Designing a nanobody against FliW

This site on the flagellar assembly factor FliW mixes hydrophobic side chains with charged ones and exposed backbone. A binder has to cover the greasy surface while offering partners to the polar groups it takes out of water.

Target sequence: MELQTSRFGTITVEEDMIYSFSNGIPGFEGENSFILISPEEDKPLSYLQSVNNGDLAFIITDPFVFYPEYDFELPESAIADLEIESVDQVIIQSIISINGDMEAATMNLIAPIVINTNNRVGKQVVLGNVSYTTKHPLFALADK

Starting nanobody: EVKLVESGGGLVQPGGSLRLSCAASGGSSNVLVTGWYRQTPGKQRDLVADIYANGYLKYGDSVKGRFTISRDNTKNTVYLQMNSLKPEDTAVYYCARVDLVSINGYPELESYWGQGTQVTVSS

Structure prediction before any mutation:
């Protein structure tokens, strides 16, 4: 099918490109289908582009690149919902947000996007029993 | 507009060294990653090295231990120190950078590429 997007113009979406988010993403619960668009294939920076809303995309990144000590256990409910059978099936991504100034750009580490690549199912999972927040700085603040 | 200008390429004998520089002009905040790619005729571009905003480094497998990427923020310049050069390292080397920008209040990724500098390793 063809998808009209504000960022990429018209793109062709094949069924095997679509990731299913049956509960959507918090705040966007009606958005249940997404594709991954990577502007640079060798970099851990992508768009999570809604299939049903061409104006909606989230910027996501590999949190372990920016926060190497990032560590957590997936809740059993998330493992069951995503039908995860091994760690090789799992992609972890963090949404990047802007709070006005670009210097205040943050990563959401308490609620990662978790994707099972084998069945192309995804979920934003809120972690329990961790000290992470939704607002971890993306850029070094030492310059300020 | 961000401009990336590579320098430091040239002809060198096997086992020699070169230092590439990537100087950026225009826009200097919110750089997510800067790095080096290389391309030989008829081949895809390959990652050589990346340096991320937080200082994280990533190297291509064929250059690990021989190449070192570094950054001088006071000069807005990223360097590639290339040691123990081999004929297989002959390529055009490109500087590439990804910035986080805001367009109409939404975060966007913008990519920039230099024009490349030739490195030739030959007897």
């Amino acid at each position: 099918m063809e998808l009209q997007t504000s960022r990429f113009g018209t793109i062709t979406v094949e069924e095997d490109m679509i990731y299913s988010f049956s509960n959507g993403i918090p705040g966007f619960e009606g958005e249940n289908s997404f594709i991954l668009i990577s502007p640079e294939e060798d970099k851990p920076l992508s768009y999570l582009q809604s299939v049903n809303n061409g104006d909606l995309a989230f910027i996501i990144t590999d949190p372990f690149v920016f926060y190497p000590e990032y560590d957590f256990e997936l809740p059993e409910s998330a493992i069951a919902d995503l039908e995860i059978e091994s760690v090789d099936q799992v992609i972890i991504q963090s949404i990047i947000s802007i709070n006005g100034d670009m210097e205040a750009a943050t990563m959401n580490l308490i609620a990662p996007i978790v994707i099972n690549t084998n069945n192309r199912v995804g979920k934003q999972v809120v972690l329990g029993n961790v000290s992470y927040t939704t607002k971890h700085p993306l850029f070094a603040l030492a310059d300020k | 507009e961000v401009k990336l200008v590579e320098s430091g390429g040239g002809l060198v004998q096997p086992g020699g060294s070169l230092r590439l520089s990537c100087a950026a002009s225009g826009g200097s905040s919110n750089v997510l990653v800067t790095g080096w790619y290389r391309q030989t005729p008829g081949k895809q571009r390959d990652l050589v090295a990346d340096i991320y905003a937080n200082g994280y480094l990533k190297y291509g497998d064929s250059v690990k231990g021989r190449f070192t990427i570094s950054r001088d923020n006071t000069k807005n310049t990223v360097y590639l120190q290339m040691n123990s050069l081999k004929p297989e390292d002959t390529a055009v080397y490109y500087c590439a950078r990804v910035d986080l920008v805001s367009i109409n209040g939404y975060p966007e990724l913008e990519s920039y590429w230099g024009q490349g500098t030739q490195v030739t390793v030959s007897s």

All structures and outcomes here are computed predictions, untested by experiment. Numbering runs sequentially along each chain, without an antibody scheme. Mutations are always in the binder, and each trial is compared with the baseline, the best design so far.

1. The mutation is A to V at position 53, in CDR2, where alanine rests against target F139. Predicted affinity is higher, and the valine stays. It keeps that contact and also reaches target F66, probably filling the space between the aromatic rings more fully.

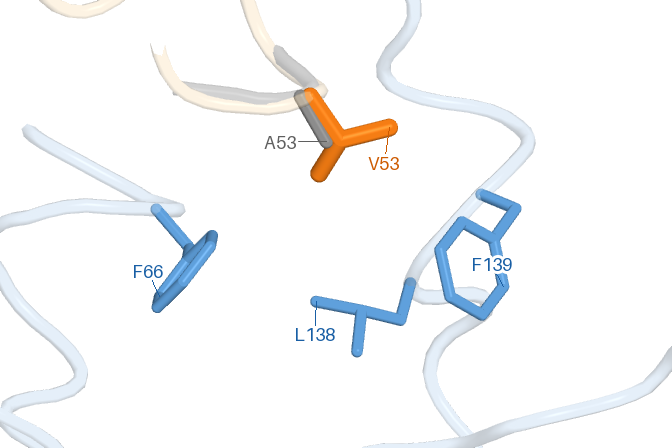
A to V at position 53, with the old side chain gray, the new one orange, and target F66, L138 and F139 blue. Only one of the repeated predictions is pictured each time, with dashes for its possible hydrogen bonds; a bond that most other predictions lack is treated as absent in the text.

2. CDR3 receives S to E at position 102 and L to Y at position 109. The serine touches target M102, and the leucine lies against target L45, Y47 and I59. The pair gives higher predicted affinity and joins the baseline. The glutamate adds target I98, while the tyrosine adds target S46 and hydrogen-bonds to the I60 backbone. Greater reach may help at either position.

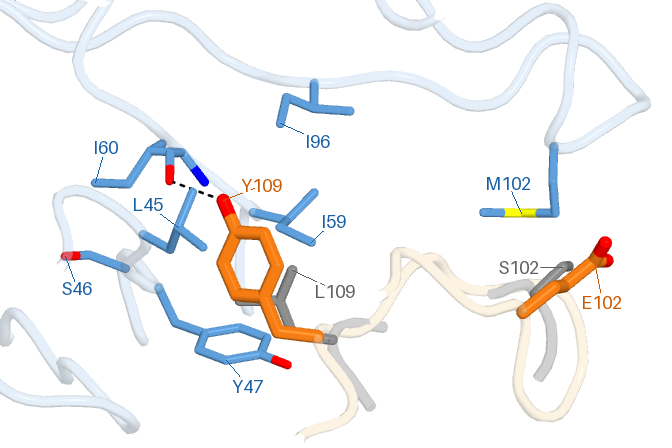
L to Y at position 109 and S to E at position 102, with target L45, Y47, I59, I60 and M102.

3. Y to V at position 109 replaces that tyrosine beside target L45, S46, Y47 and I59. Predicted affinity is far lower, so tyrosine remains. Valine keeps the main-chain hydrogen bond to target Y47 but loses S46, I59 and I60. Being both short and nonpolar, it probably replaces neither the ring's packing nor its hydroxyl.

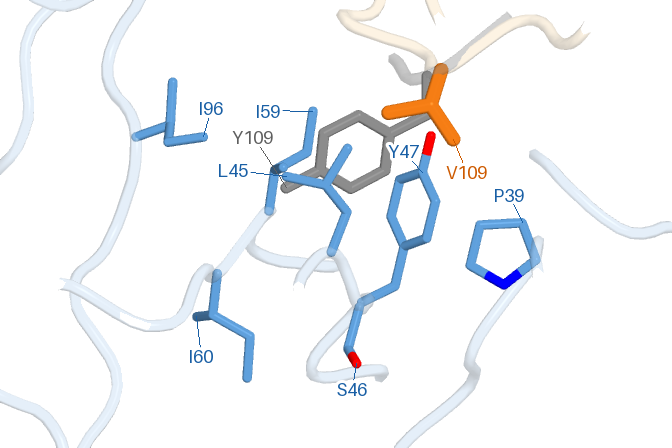
Y to V at position 109, with target L45, S46, Y47, I59 and I60.

4. This trial combines N to W at position 30, in CDR1, with N to R at position 54. The former asparagine touches target F139; the latter hydrogen-bonds to the backbone of target V65 and F66. Predicted affinity is higher, and both mutations carry forward. In a shifted pose, tryptophan spreads over target M102, E103, F139, A140 and K144. Arginine bonds to the backbone of target F66 and L138 and forms a salt bridge with D143. Broader burial and charge pairing are both plausible causes.

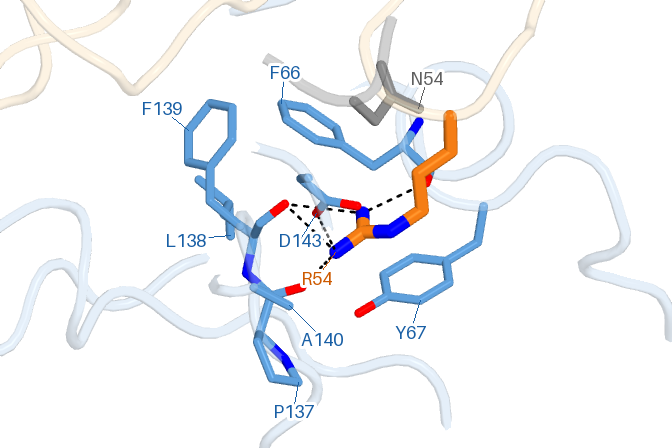
N to R at position 54, with target F66, Y67, L138 and D143.

5. L to F at position 32 and V to I at position 53 enlarge side chains touching target P44 and F66, and target F139 and D143, respectively. The baseline holds, as predicted affinity is much lower. Phenylalanine adds target V65 and isoleucine adds target F66, but binder E102 loses its previous packing. The extra bulk may disturb how the loops sit.

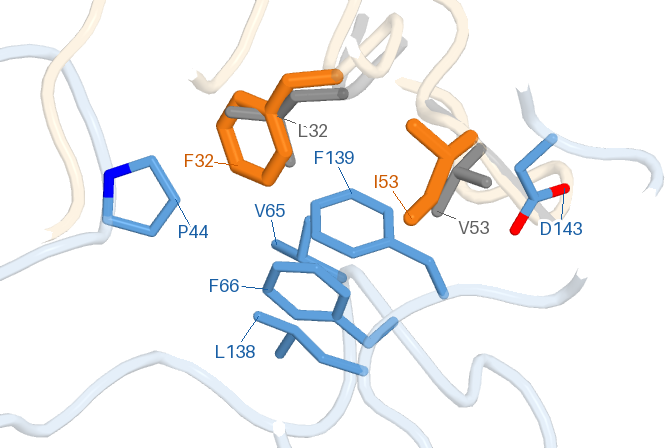
V to I at position 53 and L to F at position 32, with target P44, V65, F66 and F139.

6. W to G at position 30 removes the ring lying across target M102, F139 and their neighbours. The result is lower predicted affinity, and tryptophan is kept. Glycine only grazes target F139, and binder R54 loses its salt bridge, suggesting that the ring also steadies nearby contacts in this baseline.

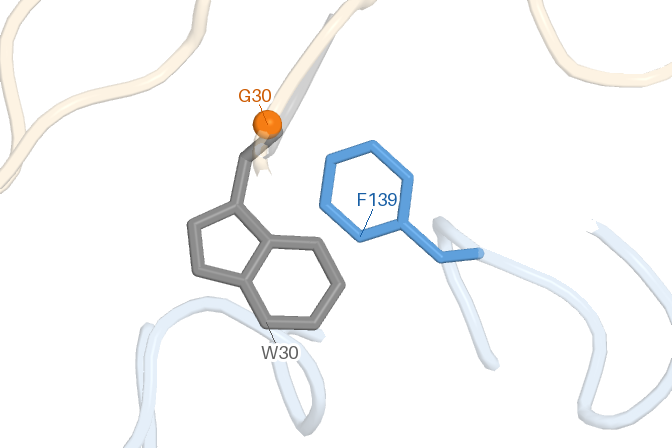
W to G at position 30 near target F139, with the old binder laid onto the new pose.

7. R to F at position 54 accompanies Y to R at position 109. The existing arginine pairs with target D143, while the tyrosine now touches target E40, K43 and L45 and bonds to the L45 backbone. Predicted affinity is far lower, and neither mutation is retained. No reliable pose emerges, so contacts cannot explain the loss.

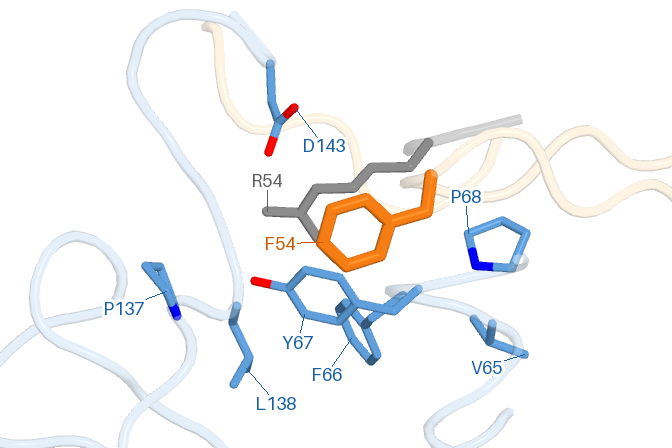
R to F at position 54 near target F66, L138 and D143, with the variant laid onto the earlier pose.

8. The mutations are S to T at position 28, which has no stable target contact, and S to D at position 111, which brushes target K43. Predicted affinity is essentially unchanged, and the baseline stands. Threonine skims target K144. Aspartate forms a salt bridge with target K43 but sits near E40, so attraction and repulsion may cancel.

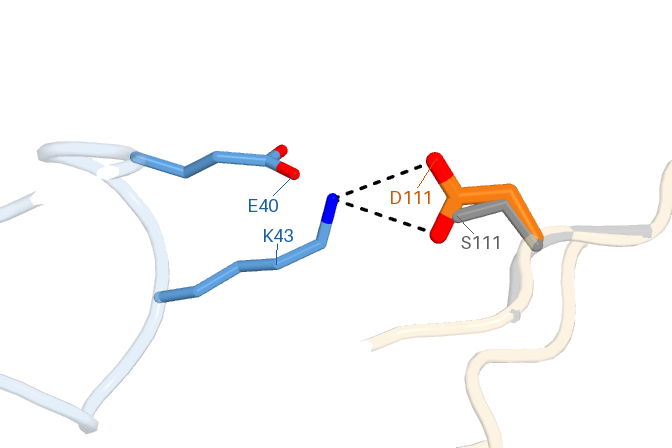
S to D at position 111, with target E40 and K43.

9. Y to R at position 109 now comes alone, replacing the ring against target E40, K43 and L45. With predicted affinity lower, tyrosine stays. The new arginine pairs with target E40, but the bond to the L45 backbone disappears, and binder R54 loses its bonds to target L138 and D143. The new salt bridge apparently fails to repay the rearrangement.

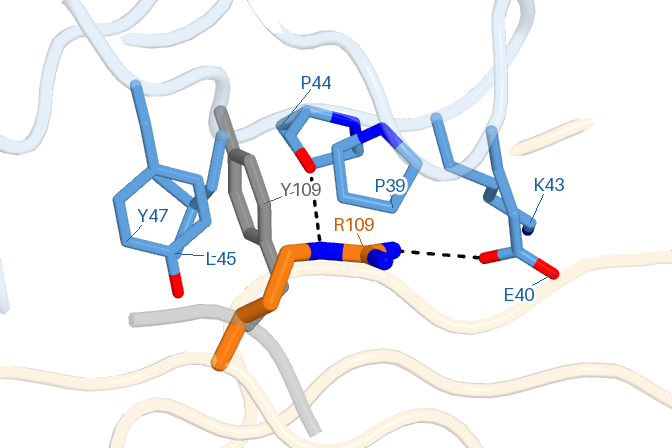
Y to R at position 109 near target E40, K43 and L45, with the old binder laid onto the new pose.

10. R to W at position 54 and E to Q at position 108 replace the salt-bridge partners of target D143 and R7, respectively. This variant has far lower predicted affinity and is set aside. Lost charge pairing is a possible cause, but the pose is too uncertain to show it.

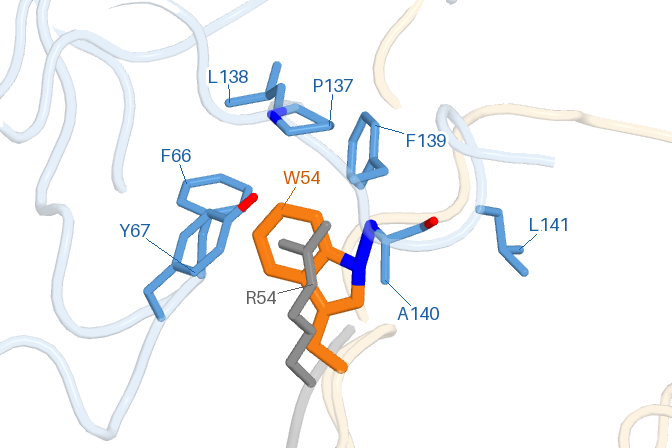
R to W at position 54, with target F66, Y67, L138 and F139.

11. Y to F at position 106 is paired with Y to W at position 109. The former tyrosine contacts target R7, Y47 and I59, the latter target E40, K43 and L45. Predicted affinity is much lower, so both tyrosines remain. The pose shifts, with tryptophan reaching target I59, T61 and I96 and phenylalanine keeping only target R7. The larger ring may displace its neighbour, though the missing hydroxyl at 106 could also matter.

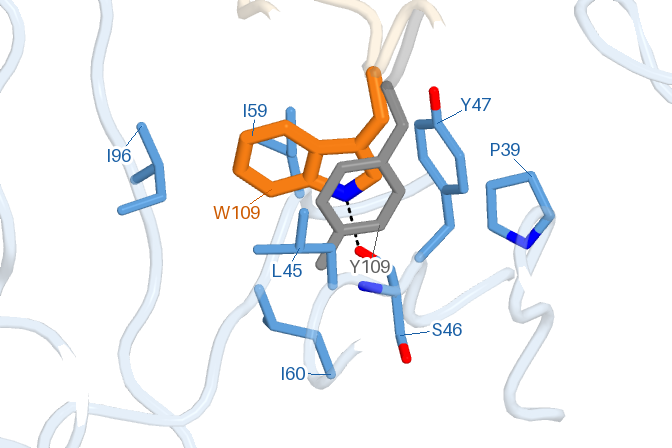
Y to W at position 109 near target L45, Y47, I59 and I96, with the old binder laid onto the new pose.

12. W to G at position 30 and Y to D at position 109 remove the rings around target F139 and L45, respectively. Predicted affinity comes out about level, leaving the baseline in place. Glycine makes little contact, while the aspartate residue hydrogen-bonds to target K43 and the L45 backbone. Since the glycine alone is costly, aspartate seems to compensate, perhaps helped by the lysine's positive charge.

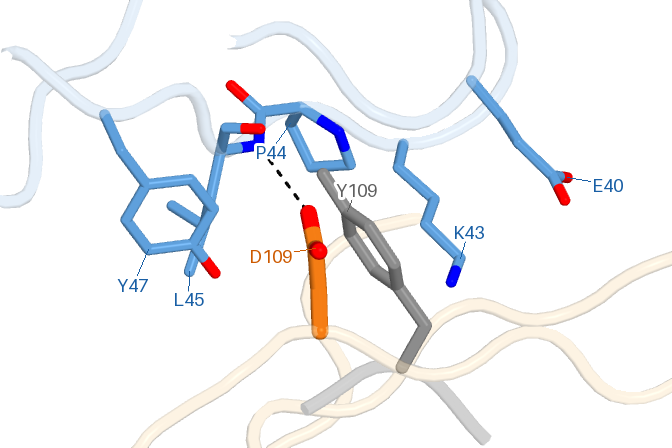
Y to D at position 109, with target E40, K43 and L45.

13. L to V at position 100 comes with G to F at position 105. The leucine sits against target M102 and F139, and the glycine lightly touches target I59 and I98. Predicted affinity is lower, and both mutations are dropped. Valine keeps the leucine's partners and phenylalanine meets target S6 and R7, but binder R54 loses its salt bridge. The cost may lie in such indirect changes.

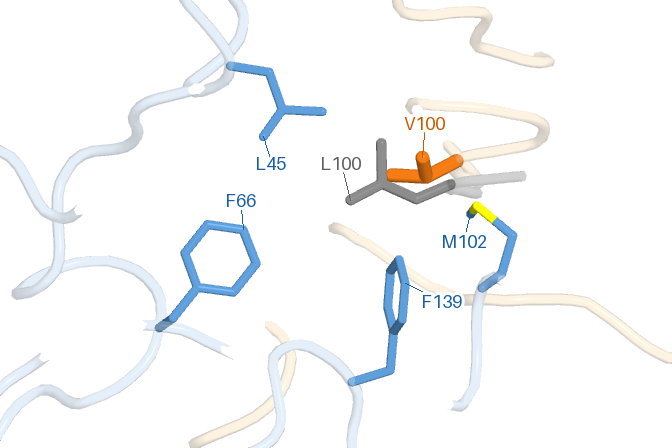
L to V at position 100, with target L45, F66, M102 and F139.

14. This trial makes L to W at position 100, beside target M102 and F139, and Y to F at position 106, beside target R7, Y47 and I59. Far lower predicted affinity leaves the baseline unchanged. Tryptophan extends to target L45, F66 and I96, among others, and phenylalanine keeps the tyrosine's partners. These contacts do not explain the loss; crowding and the absent hydroxyl are both candidates.

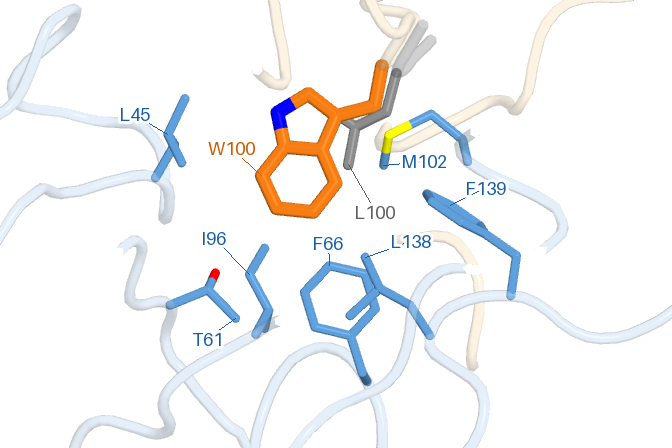
L to W at position 100, with target L45, F66, I96, M102 and F139.

15. V to M at position 53 and R to Y at position 54 alter neighbours that both contact target D143. Predicted affinity is much lower, and the pair is discarded. Methionine lies against target F66 and F139, and tyrosine bonds to the backbone of target L138, F139 and A140. Neither engages target D143, and the new bonds may be a poor substitute for charge pairing.

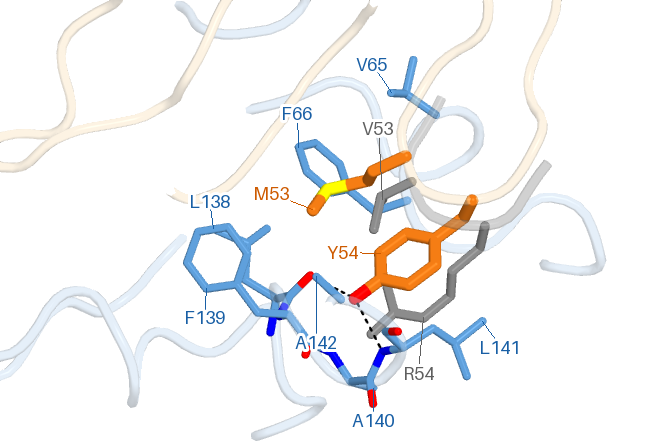
R to Y at position 54 and V to M at position 53, with target F66, L138, F139 and A140.

16. Y to K at position 52 is combined with L to V at position 100. The tyrosine covers target V65, and the leucine target M102 and F139. The baseline is kept because predicted affinity is far lower. Lysine finds no lasting partner, valine adds target L45, and binder R54 loses its salt bridge. Lost aromatic cover may contribute, but the mutations cannot be separated.

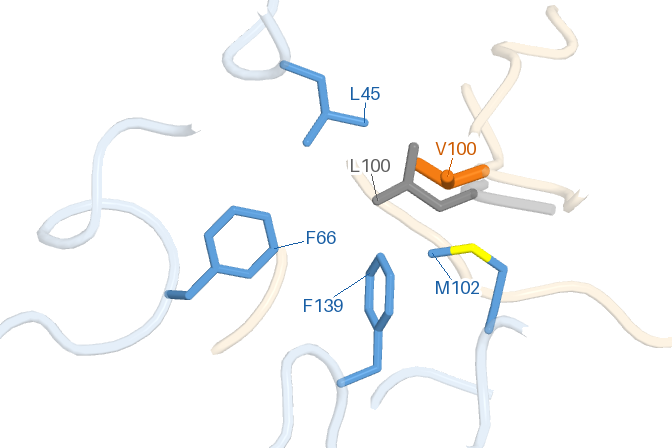
L to V at position 100, among target L45, F66, M102 and F139.

17. G to T at position 55 changes a residue that skims target P68, and E to D at position 108 shortens the partner of target R7. Predicted affinity is lower, so neither is adopted. Threonine still only brushes target P68, while aspartate makes no stable contact, probably because it falls short of the arginine.

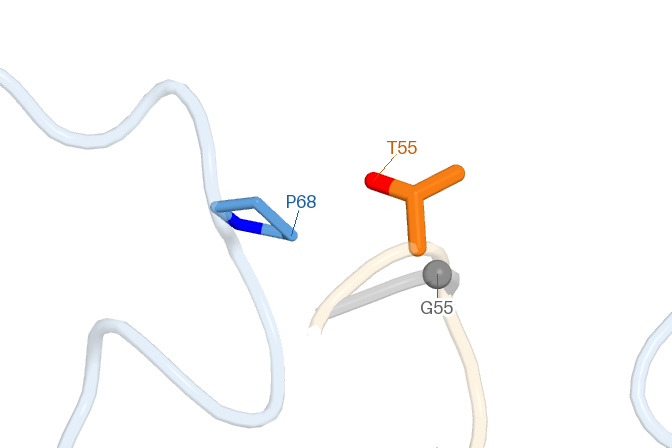
G to T at position 55, with target P68.

The best design is the baseline from trial 4, with far higher predicted affinity than the start. It carries the new binder residues W30, V53, R54, E102 and Y109.

Final sequence: EVKLVESGGGLVQPGGSLRLSCAASGGSSWVLVTGWYRQTPGKQRDLVADIYVRGYLKYGDSVKGRFTISRDNTKNTVYLQMNSLKPEDTAVYYCARVDLVEINGYPEYESYWGQGTQVTVSS

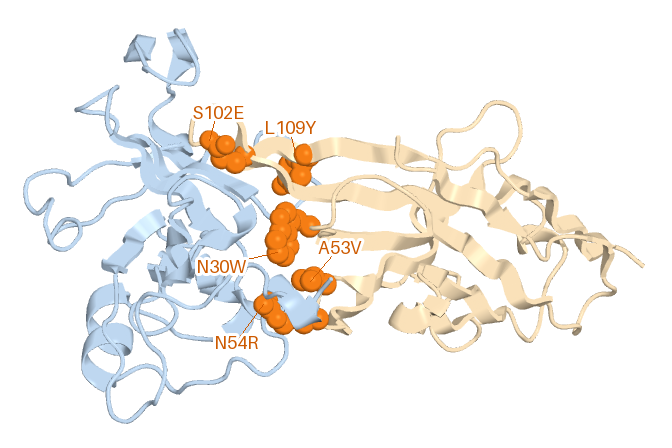
The final complex, with the target pale blue, the binder pale orange, and side chains that differ from the start as orange spheres.

The predictions favor hydrophobic cover bordered by well-placed charges. Around target V65, F66, M102 and F139, that means a broad ring at binder position 30, valine at 53, tyrosine at 52 and leucines at 32 and 100. They favor arginine at 54, to reach target D143 and nearby backbone, and glutamate at 108, to reach target R7. Binder E102 and Y106 extend the cover to target I98, Y47 and I59. Only positions 30, 53 and 109 are varied alone, so the other preferences are less certain.

At binder position 109, the predictions favor a side chain that hydrogen-bonds to the target L45 backbone: tyrosine, or possibly aspartate, which appears only alongside glycine at 30. They disfavor valine or arginine there. They also disfavor combinations that add bulk at 32 and 53, resize 100, remove the hydroxyl at 106, put an aromatic ring at 54, or shorten or neutralize 108.